# Mutating a nanobody against a RinA-family phage activator

The target is a RinA-family phage transcriptional activator from Eubacteriaceae, possibly one domain of the full protein.

Target sequence: MTLQELEQLPKRRERIENLKDQLEEIRARTLISSRPRLDNVQGGFRSDKTGDTATKCADISKMLNDEINEYAKAYKEILTYLDKCRDKGLIDYDFYLLAFGRFIRCNTWNDIGQWLGKNRSSCHKRFKRDLHNIITD

Starting nanobody (VHH) sequence: QVQLVESGGGLVQPGGSLRLSCAASRSSLSDYISGWYRQAPGKERESVASHLVNDKILYADSVKGRFTISRDNAKNTVYLQMNSLKPEDTAVYYCTTGPYTTRSISWGQGTQVTVSS

This is the structural model for those sequences.
């Protein structure tokens, strides 16, 4: 796998969170729009948006489900690749955990160091040293 | 934060077996990653067994085939079955657990394992 393919999960998480936020925003607007109005203020034309809102929610929900499925596929592909690399002797157990923390958990080096009970600079140095063993271009 | 209590360490002869337990208090272990680490005097702490997401289990090469990590979610307990113990396995053993999606990882206090004739 290329480095770009190995690093794809943060961007996929961001797309998922953006779709969740859009869905929450539309639902909040629908709740606000359904409130009774106490005065008859003429701020513009108000068409029935319930059908359009329901269609948008359904479309965003489908996009969200599709992105979650693509995330799961990418996650499994990265893990399967790391497994193959270790089975071939290209990486060891310690590097596998560094790569899991970096590519799968999307952790900072400080977080990986806390997770593994090791100095963060040692983790980063070890990762940089051996990363070329799993990258293809 | 999960509090962890480790037990099951002790003195054992080479070739013997021990089972370490790590009880997590007041928390469910579902969706958590767990692991066992050890530290011998004068050495860096090292991971020996990991229970990752989707029941992915990994072992360090030095313990593969001899050690087995398992988890009982009903008891909120992580286990390490250690068979065919060697003097090189002498260390303080620590368990860890925490949610997959956060950096909140809890560490236990450690349990001593001594393998000596």
């Amino acid at each position: 796998m290329t480095l770009q393919e190995l690093e794809q999960l943060p961007k996929r998480r961001e797309r998922i969170e953006n779709l969740k936020d859009q869905l929450e925003e539309i639902r909040a607007r629908t709740l606000i729009s359904s409130r009774p109005r106490l005065d008859n203020v003429q701020g513009g034309f108000r068409s029935d948006k319930t059908g359009d809102t329901a269609t948008k929610c359904a479309d965003i929900s489908k996009m969200l489900n599709d992105e979650i499925n693509e995330y799961a596929k990418a996650y499994k592909e990265i893990l399967t690749y790391l497994d193959k690399c270790r089975d071939k002797g290209l990486i060891d157990y310690d590097f596998y955990l560094l790569a899991f923390g970096r590519f799968i958990r999307c952790n900072t080096w400080n977080d990986i160091g806390q997770w593994l009970g090791k100095n963060r600079s040692s983790c980063h140095k070890r990762f940089k040293r051996d990363l070329h063993n799993i990258i293809t271009d | 934060q999960v509090q962890l209590v480790e037990s099951g360490g002790g003195l054992v002869q080479p070739g013997g077996s021990l089972r370490l337990s790590c009880a997590a208090s007041r928390s469910s272990l579902s969706d958590y990653i767990s692991g066992w680490y050890r530290q011998a005097p004068g050495k860096e702490r090292e991971s020996v067994a990991s229970h990752l997401v989707n029941d992915k289990i990994l072992y360090a090469d030095s313990v593969k085939g001899r050690f087995t990590i398992s988890r009982d979610n009903a008891k909120n307990t992580v286990y390490l079955q250690m068979n065919s113990l060697k003097p090189e396995d002498t260390a303080v053993y620590y368990c860890t657990t925490g949610p997959y999606t956060t950096r909140s990882i809890s560490w236990g206090q450690g349990t001593q394992v001594t393998v000596s004739s």

The site is mostly helical. The binder's CDR2 and nearby framework meet target Y93, Y96 and F100, with salt bridges to target D83 and R86. CDR3 runs along target R105 and reaches D111, while CDR1, CDR3 and the framework all touch target W115.

Numbering is sequential along each chain and follows no antibody scheme. The structures are modeled, so every effect on binding is a prediction and none is a measurement.

## CDR3 and CDR2 around target F100

The first variant carries Y100D in CDR3. Binder Y100 lies against target Y75, F100, I104 and R105, and hydrogen-bonds to the I104 backbone. Predicted binding after Y100D is tentatively unchanged, and the starting design remains the current lead. The aspartate keeps only the hydrogen bond from its own backbone to target R105, which suggests that the tyrosine ring adds little net benefit despite its reach.

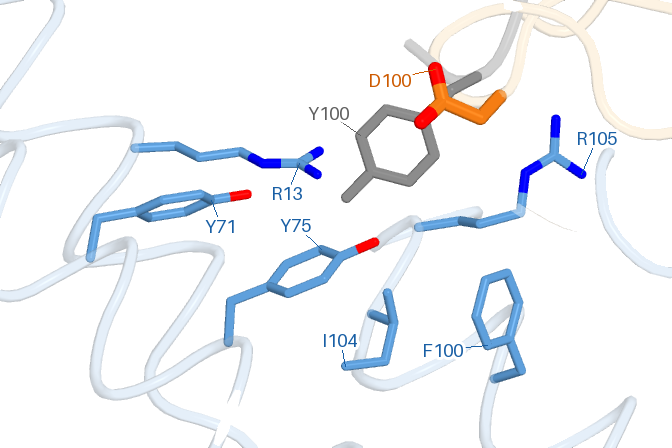
Binder Y100D, with the old side chain in gray, the new one in orange, and target residues including Y75, F100, I104 and R105 in blue. In every panel, a dashed line is a polar contact in that particular model; a bond that most other predictions lack is treated as absent in the text.

The next variant pairs L52F in CDR2 with R103W in CDR3. Binder L52 touches target F100, and binder R103 forms a salt bridge with target D111. With both mutations, the complex is predicted to form far less readily, and neither is kept. No reliable pose emerges. Crowding at position 52 and loss of the charge pair are both plausible causes, but they cannot be separated here.

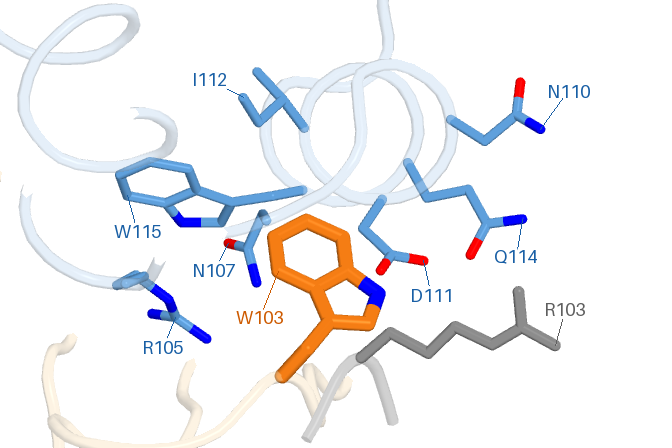
Binder R103W near target R105, D111, Q114 and W115.

## CDR2 beside target D83 and R86

K56R alters the CDR2 lysine that forms a salt bridge with target D83. The expected result is enhanced binding, and this variant becomes the current lead. Binder R56 keeps the bridge and also rests against target L79 and D83. Elsewhere, binder V53 gains contact with target F100 and binder L58 with target R86, while binder D61 loses its bridge to R86. Arginine's longer reach and flat, charged tip probably let it pair with the acid while covering neighboring surface.

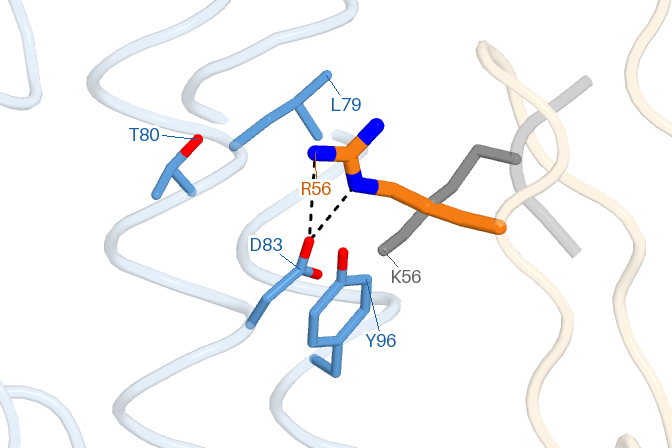
Binder K56R near target L79, T80, D83 and Y96.

R56I replaces that arginine, which touches target L79 and pairs with D83, with a branched hydrocarbon. With R56I installed, the nanobody is predicted to be a far poorer binder, so R56 stays. The model cannot settle on a pose. Isoleucine is shorter than lysine or arginine and uncharged, so loss of the salt bridge is the likely cause.

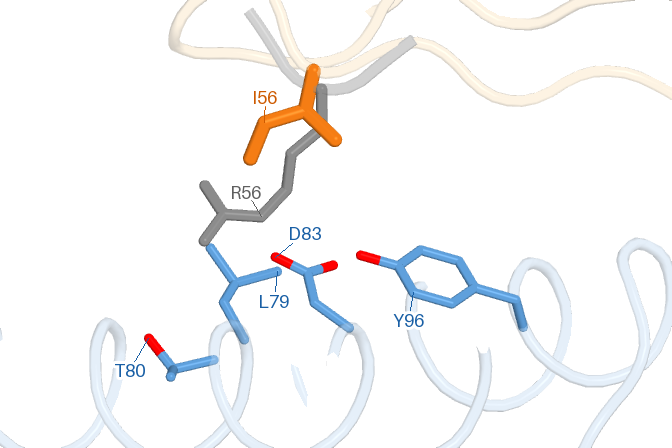
Binder R56I laid onto the earlier design's pose, near target L79, T80, D83 and Y96.

Y59H changes a CDR2 residue that only grazes target Y93. Predicted binding moves in neither direction, and the mutation is not adopted. The backbone of binder H59 hydrogen-bonds to target R86, and binder D61 regains its bridge to that arginine. These polar contacts apparently bring little net gain, perhaps because water competes for them.

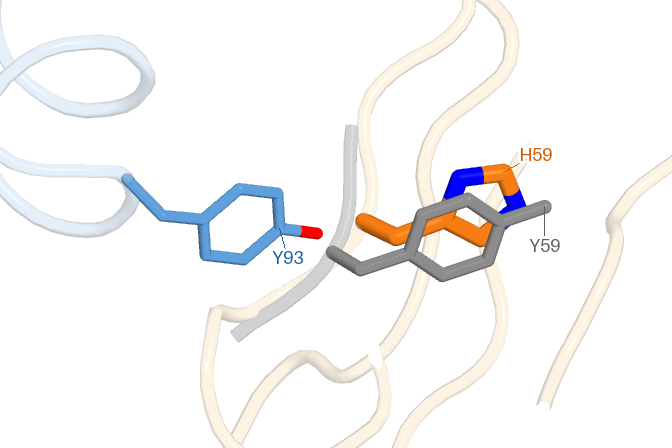
Binder Y59H beside target Y93.

## Polar contacts at target D83 and R105

One variant combines R56G with T102V. Binder R56 engages target L79 and D83, while the backbone of T102 in CDR3 hydrogen-bonds to target R105. Predicted binding after this pair is sharply reduced, and the current lead stands. There is no dependable pose to inspect. Removing the charge at position 56 fits the R56I result, although valine may contribute too.

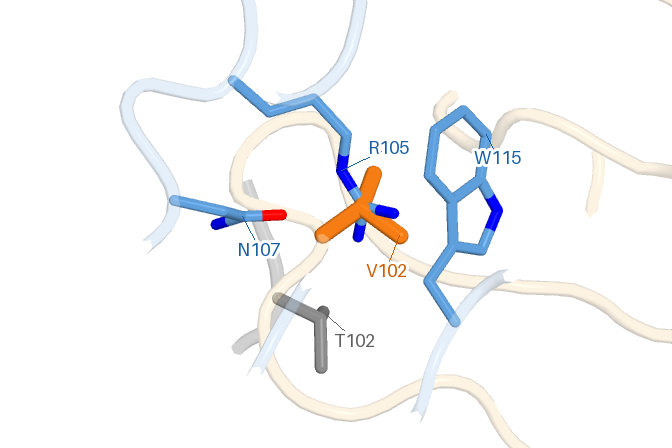
Binder T102V laid onto the earlier design's pose, near target R105, N107 and W115.

T102H alone changes the same threonine, whose contact is its backbone bond to target R105. Upon T102H, the modeled complex forms about as readily, and T102 is retained. The bond persists, and the backbones of binder T101 and S104 gain hydrogen bonds to target R13 and R105, respectively. A main-chain contact can plausibly tolerate a new side chain, but the contacts do not explain why the added bonds bring no gain.

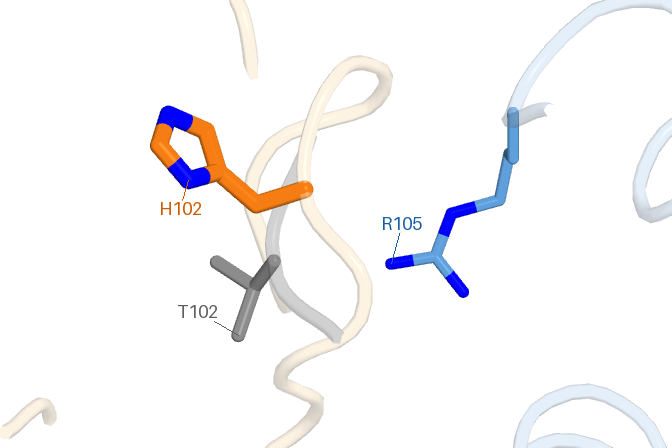
Binder T102H beside target R105.

## CDR2 around target Y93

L58F puts an aromatic ring in place of the CDR2 leucine nestled against target R86, Y93 and Y96. What follows is a severe predicted impairment of binding, so L58 stays. No trustworthy pose is found. The space between these target residues may suit leucine yet be too tight for a larger, rigid ring.

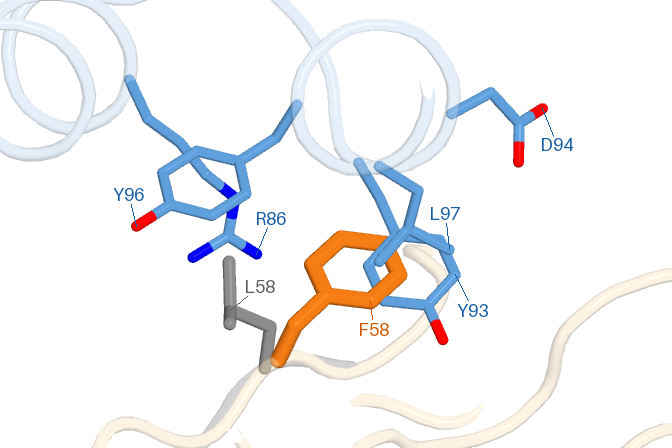
Binder L58F laid onto the earlier design's pose, near target R86, Y93, Y96 and L97.

S50T adds a methyl group to the CDR2 serine that hydrogen-bonds to target Y93. With S50T in place, the nanobody is expected to be an inferior binder, and the mutation is dropped. Threonine keeps the bond and reaches target L97. Among other shifts, however, binder A49 loses its backbone bond to target Y93, and binder L52 and V53 lose contact with target Y96 and Y75, respectively. Even this little extra bulk seems to unseat the surrounding strand.

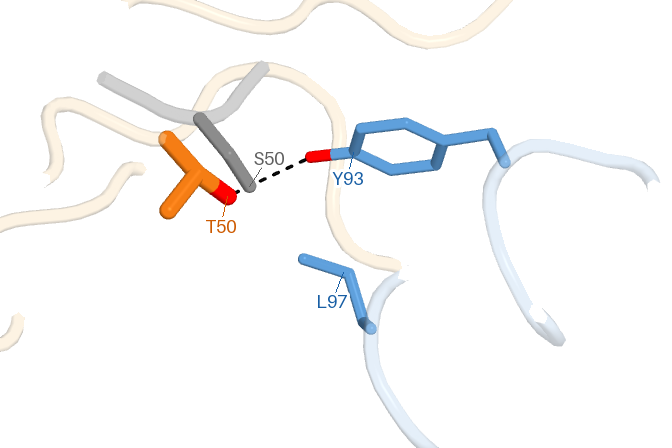
Binder S50T near target Y93 and L97.

S50L trades the same serine, and the hydroxyl that bonds to target Y93, for a larger nonpolar side chain. The predicted direction for binding is downward, so S50 remains. Leucine only brushes target Y93, L97 and W115. Binder A49 again loses its bond to Y93, and binder I33 parts from target W115, although polar contacts appear elsewhere. Since threonine also loses ground with its hydroxyl intact, small size probably matters here.

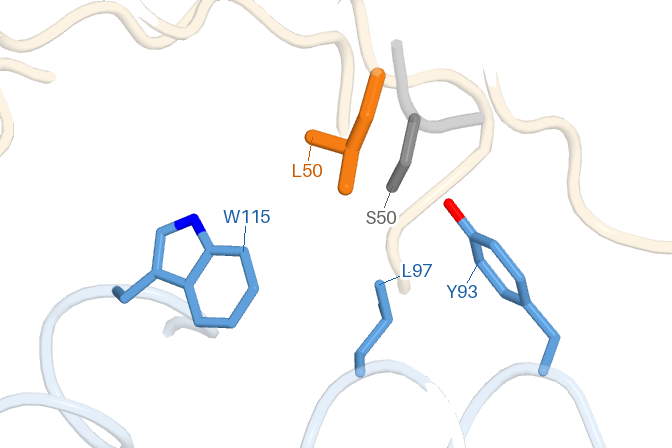
Binder S50L near target Y93, L97 and W115.

## CDR3 from target F100 to W115

Y100I changes the CDR3 tyrosine that, in the current lead, lies against target Y75 and I104 and bonds through its backbone to target R105. Predicted binding after Y100I is tentatively improved, and the mutation joins K56R in the current lead. Binder I100 keeps the backbone bond and settles against target F100 and R105. Aspartate and tyrosine fare alike here, so the gain may reflect a snug aliphatic fit that neither offers.

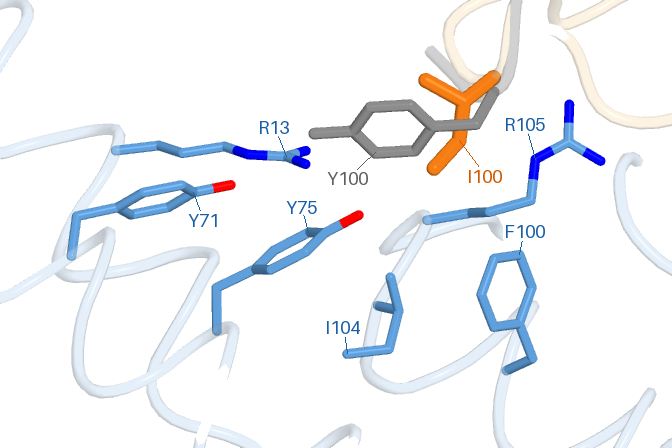
Binder Y100I near target Y75, F100, I104 and R105.

G98V and I105Y come together in CDR3. Binder G98 has no lasting target contact, and binder I105 leans on target W115. Upon these mutations, the complex is predicted to form more readily, and both enter the current lead. Binder Y105 lies against target Q114 and W115 and hydrogen-bonds to target R105, while V98 makes no consistent contact. Binder R103 gains close contact with target D111, and binder W107 loses its bond to the target Q114 backbone. Tyrosine's ring and hydroxyl could explain the gain, but valine might also help by restraining the loop.

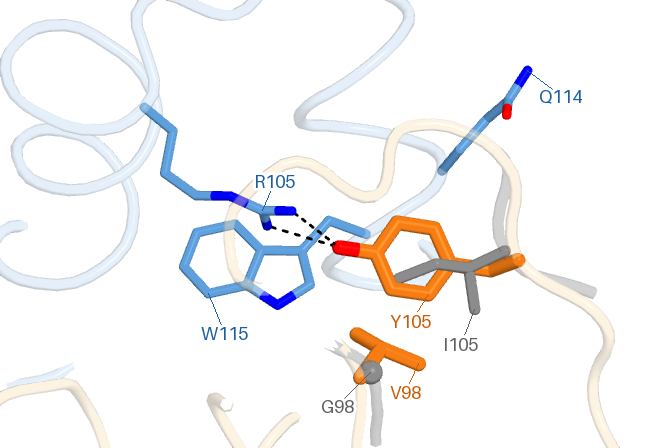
Binder I105Y and G98V, with target R105, Q114 and W115.

Y105A cuts that tyrosine, which contacts target R105, Q114 and W115, back to a methyl group. The computed consequence is a large loss of binding, so Y105 is kept. Alanine scarcely reaches target Q114 and W115. Binder I33 loses contact with W115 and binder Y37 loses its hydrogen bond to it, although binder V98 now touches target R105 and W115. A large side chain at binder position 105 appears to support this whole patch, though that does not establish tyrosine's advantage over isoleucine.

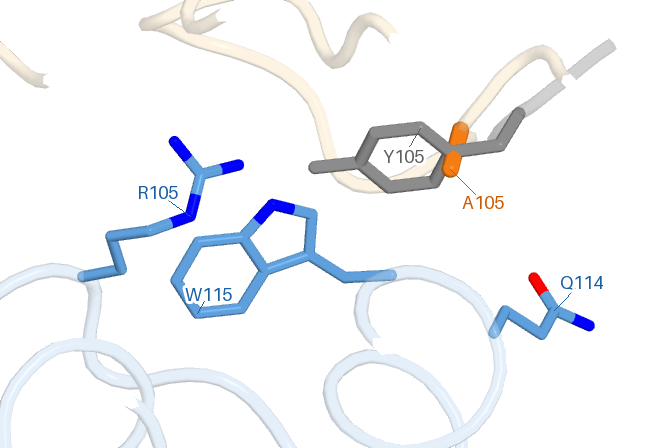
Binder Y105A near target R105, Q114 and W115.

## CDR2 and CDR3 at target Y93 and R105

Another variant combines S50L with T101W. Binder S50 now both touches and hydrogen-bonds to target Y93, while T101 in CDR3 only skims target R105. With this pair installed, the nanobody is predicted to be a much weaker binder, and the current lead is unchanged. Binder L50 meets target L97, and the W101 backbone bonds to target R13. The bonds from binder positions 49 and 50 to target Y93 vanish, as does the one from binder R45 to target K118. The disruption at Y93 echoes S50L alone, but the larger penalty could reflect either tryptophan or the changed lead.

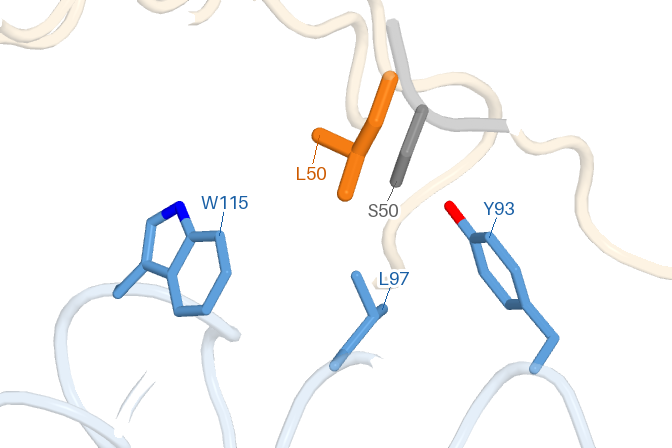
Binder S50L, from the variant with T101W, near target Y93, L97 and W115.

S50L is also paired with T102G, changing both the serine at target Y93 and the threonine whose backbone bonds to target R105. Predicted binding moves steeply downward, and neither mutation is kept. Binder G102 preserves the backbone bond, and L50 contacts target L97 and W115. Despite some gains elsewhere, binder positions 49 and 50 again lose their bonds to target Y93, and binder I33 and Y37 lose their hold on target W115. Leucine probably disturbs the fit around these aromatics, and glycine may add a cost by loosening CDR3.

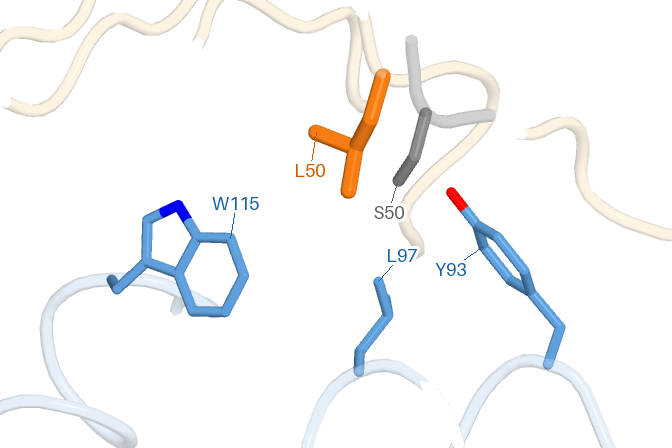
Binder S50L, from the variant with T102G, near target Y93, L97 and W115.

## The whole interface

The best design carries K56R, G98V, Y100I and I105Y. It is predicted to bind far better than the starting nanobody, with moderate confidence in the modeled interface.

Final sequence: QVQLVESGGGLVQPGGSLRLSCAASRSSLSDYISGWYRQAPGKERESVASHLVNDRILYADSVKGRFTISRDNAKNTVYLQMNSLKPEDTAVYYCTTVPITTRSYSWGQGTQVTVSS

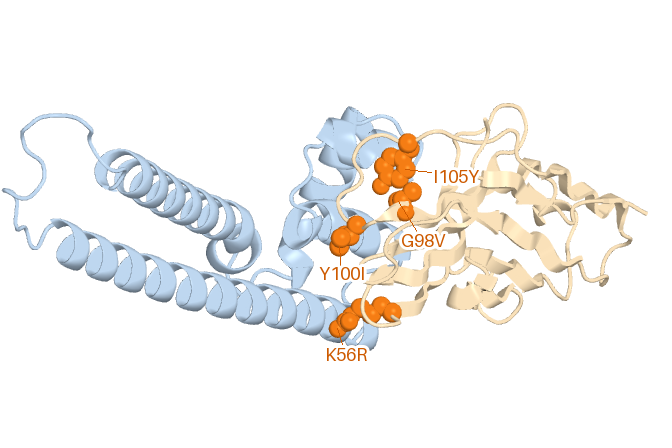
The final complex, with the target in pale blue, the binder in pale orange, and side chains that differ from the start as orange spheres.

In CDR2, the predictions favor a long, positive side chain at binder position 56 facing target D83, with arginine preferred to lysine. Around target Y93, they favor a small serine at binder position 50 and leucine at 58.

In CDR3, they favor a compact hydrophobic isoleucine at position 100 against target F100. They also favor a large side chain at position 105 against target W115, with the best result coming from tyrosine alongside V98. Binder positions 59 and 102 tolerate histidine without predicted benefit.

The changes to avoid are added bulk at binder positions 50 and 58, loss of charge at 56, truncation at 105, and L52F combined with R103W. Overall, the predictions favor a binder that keeps its fit around target D83, Y93 and W115, since contacts gained elsewhere do not make up for disturbing it in these variants.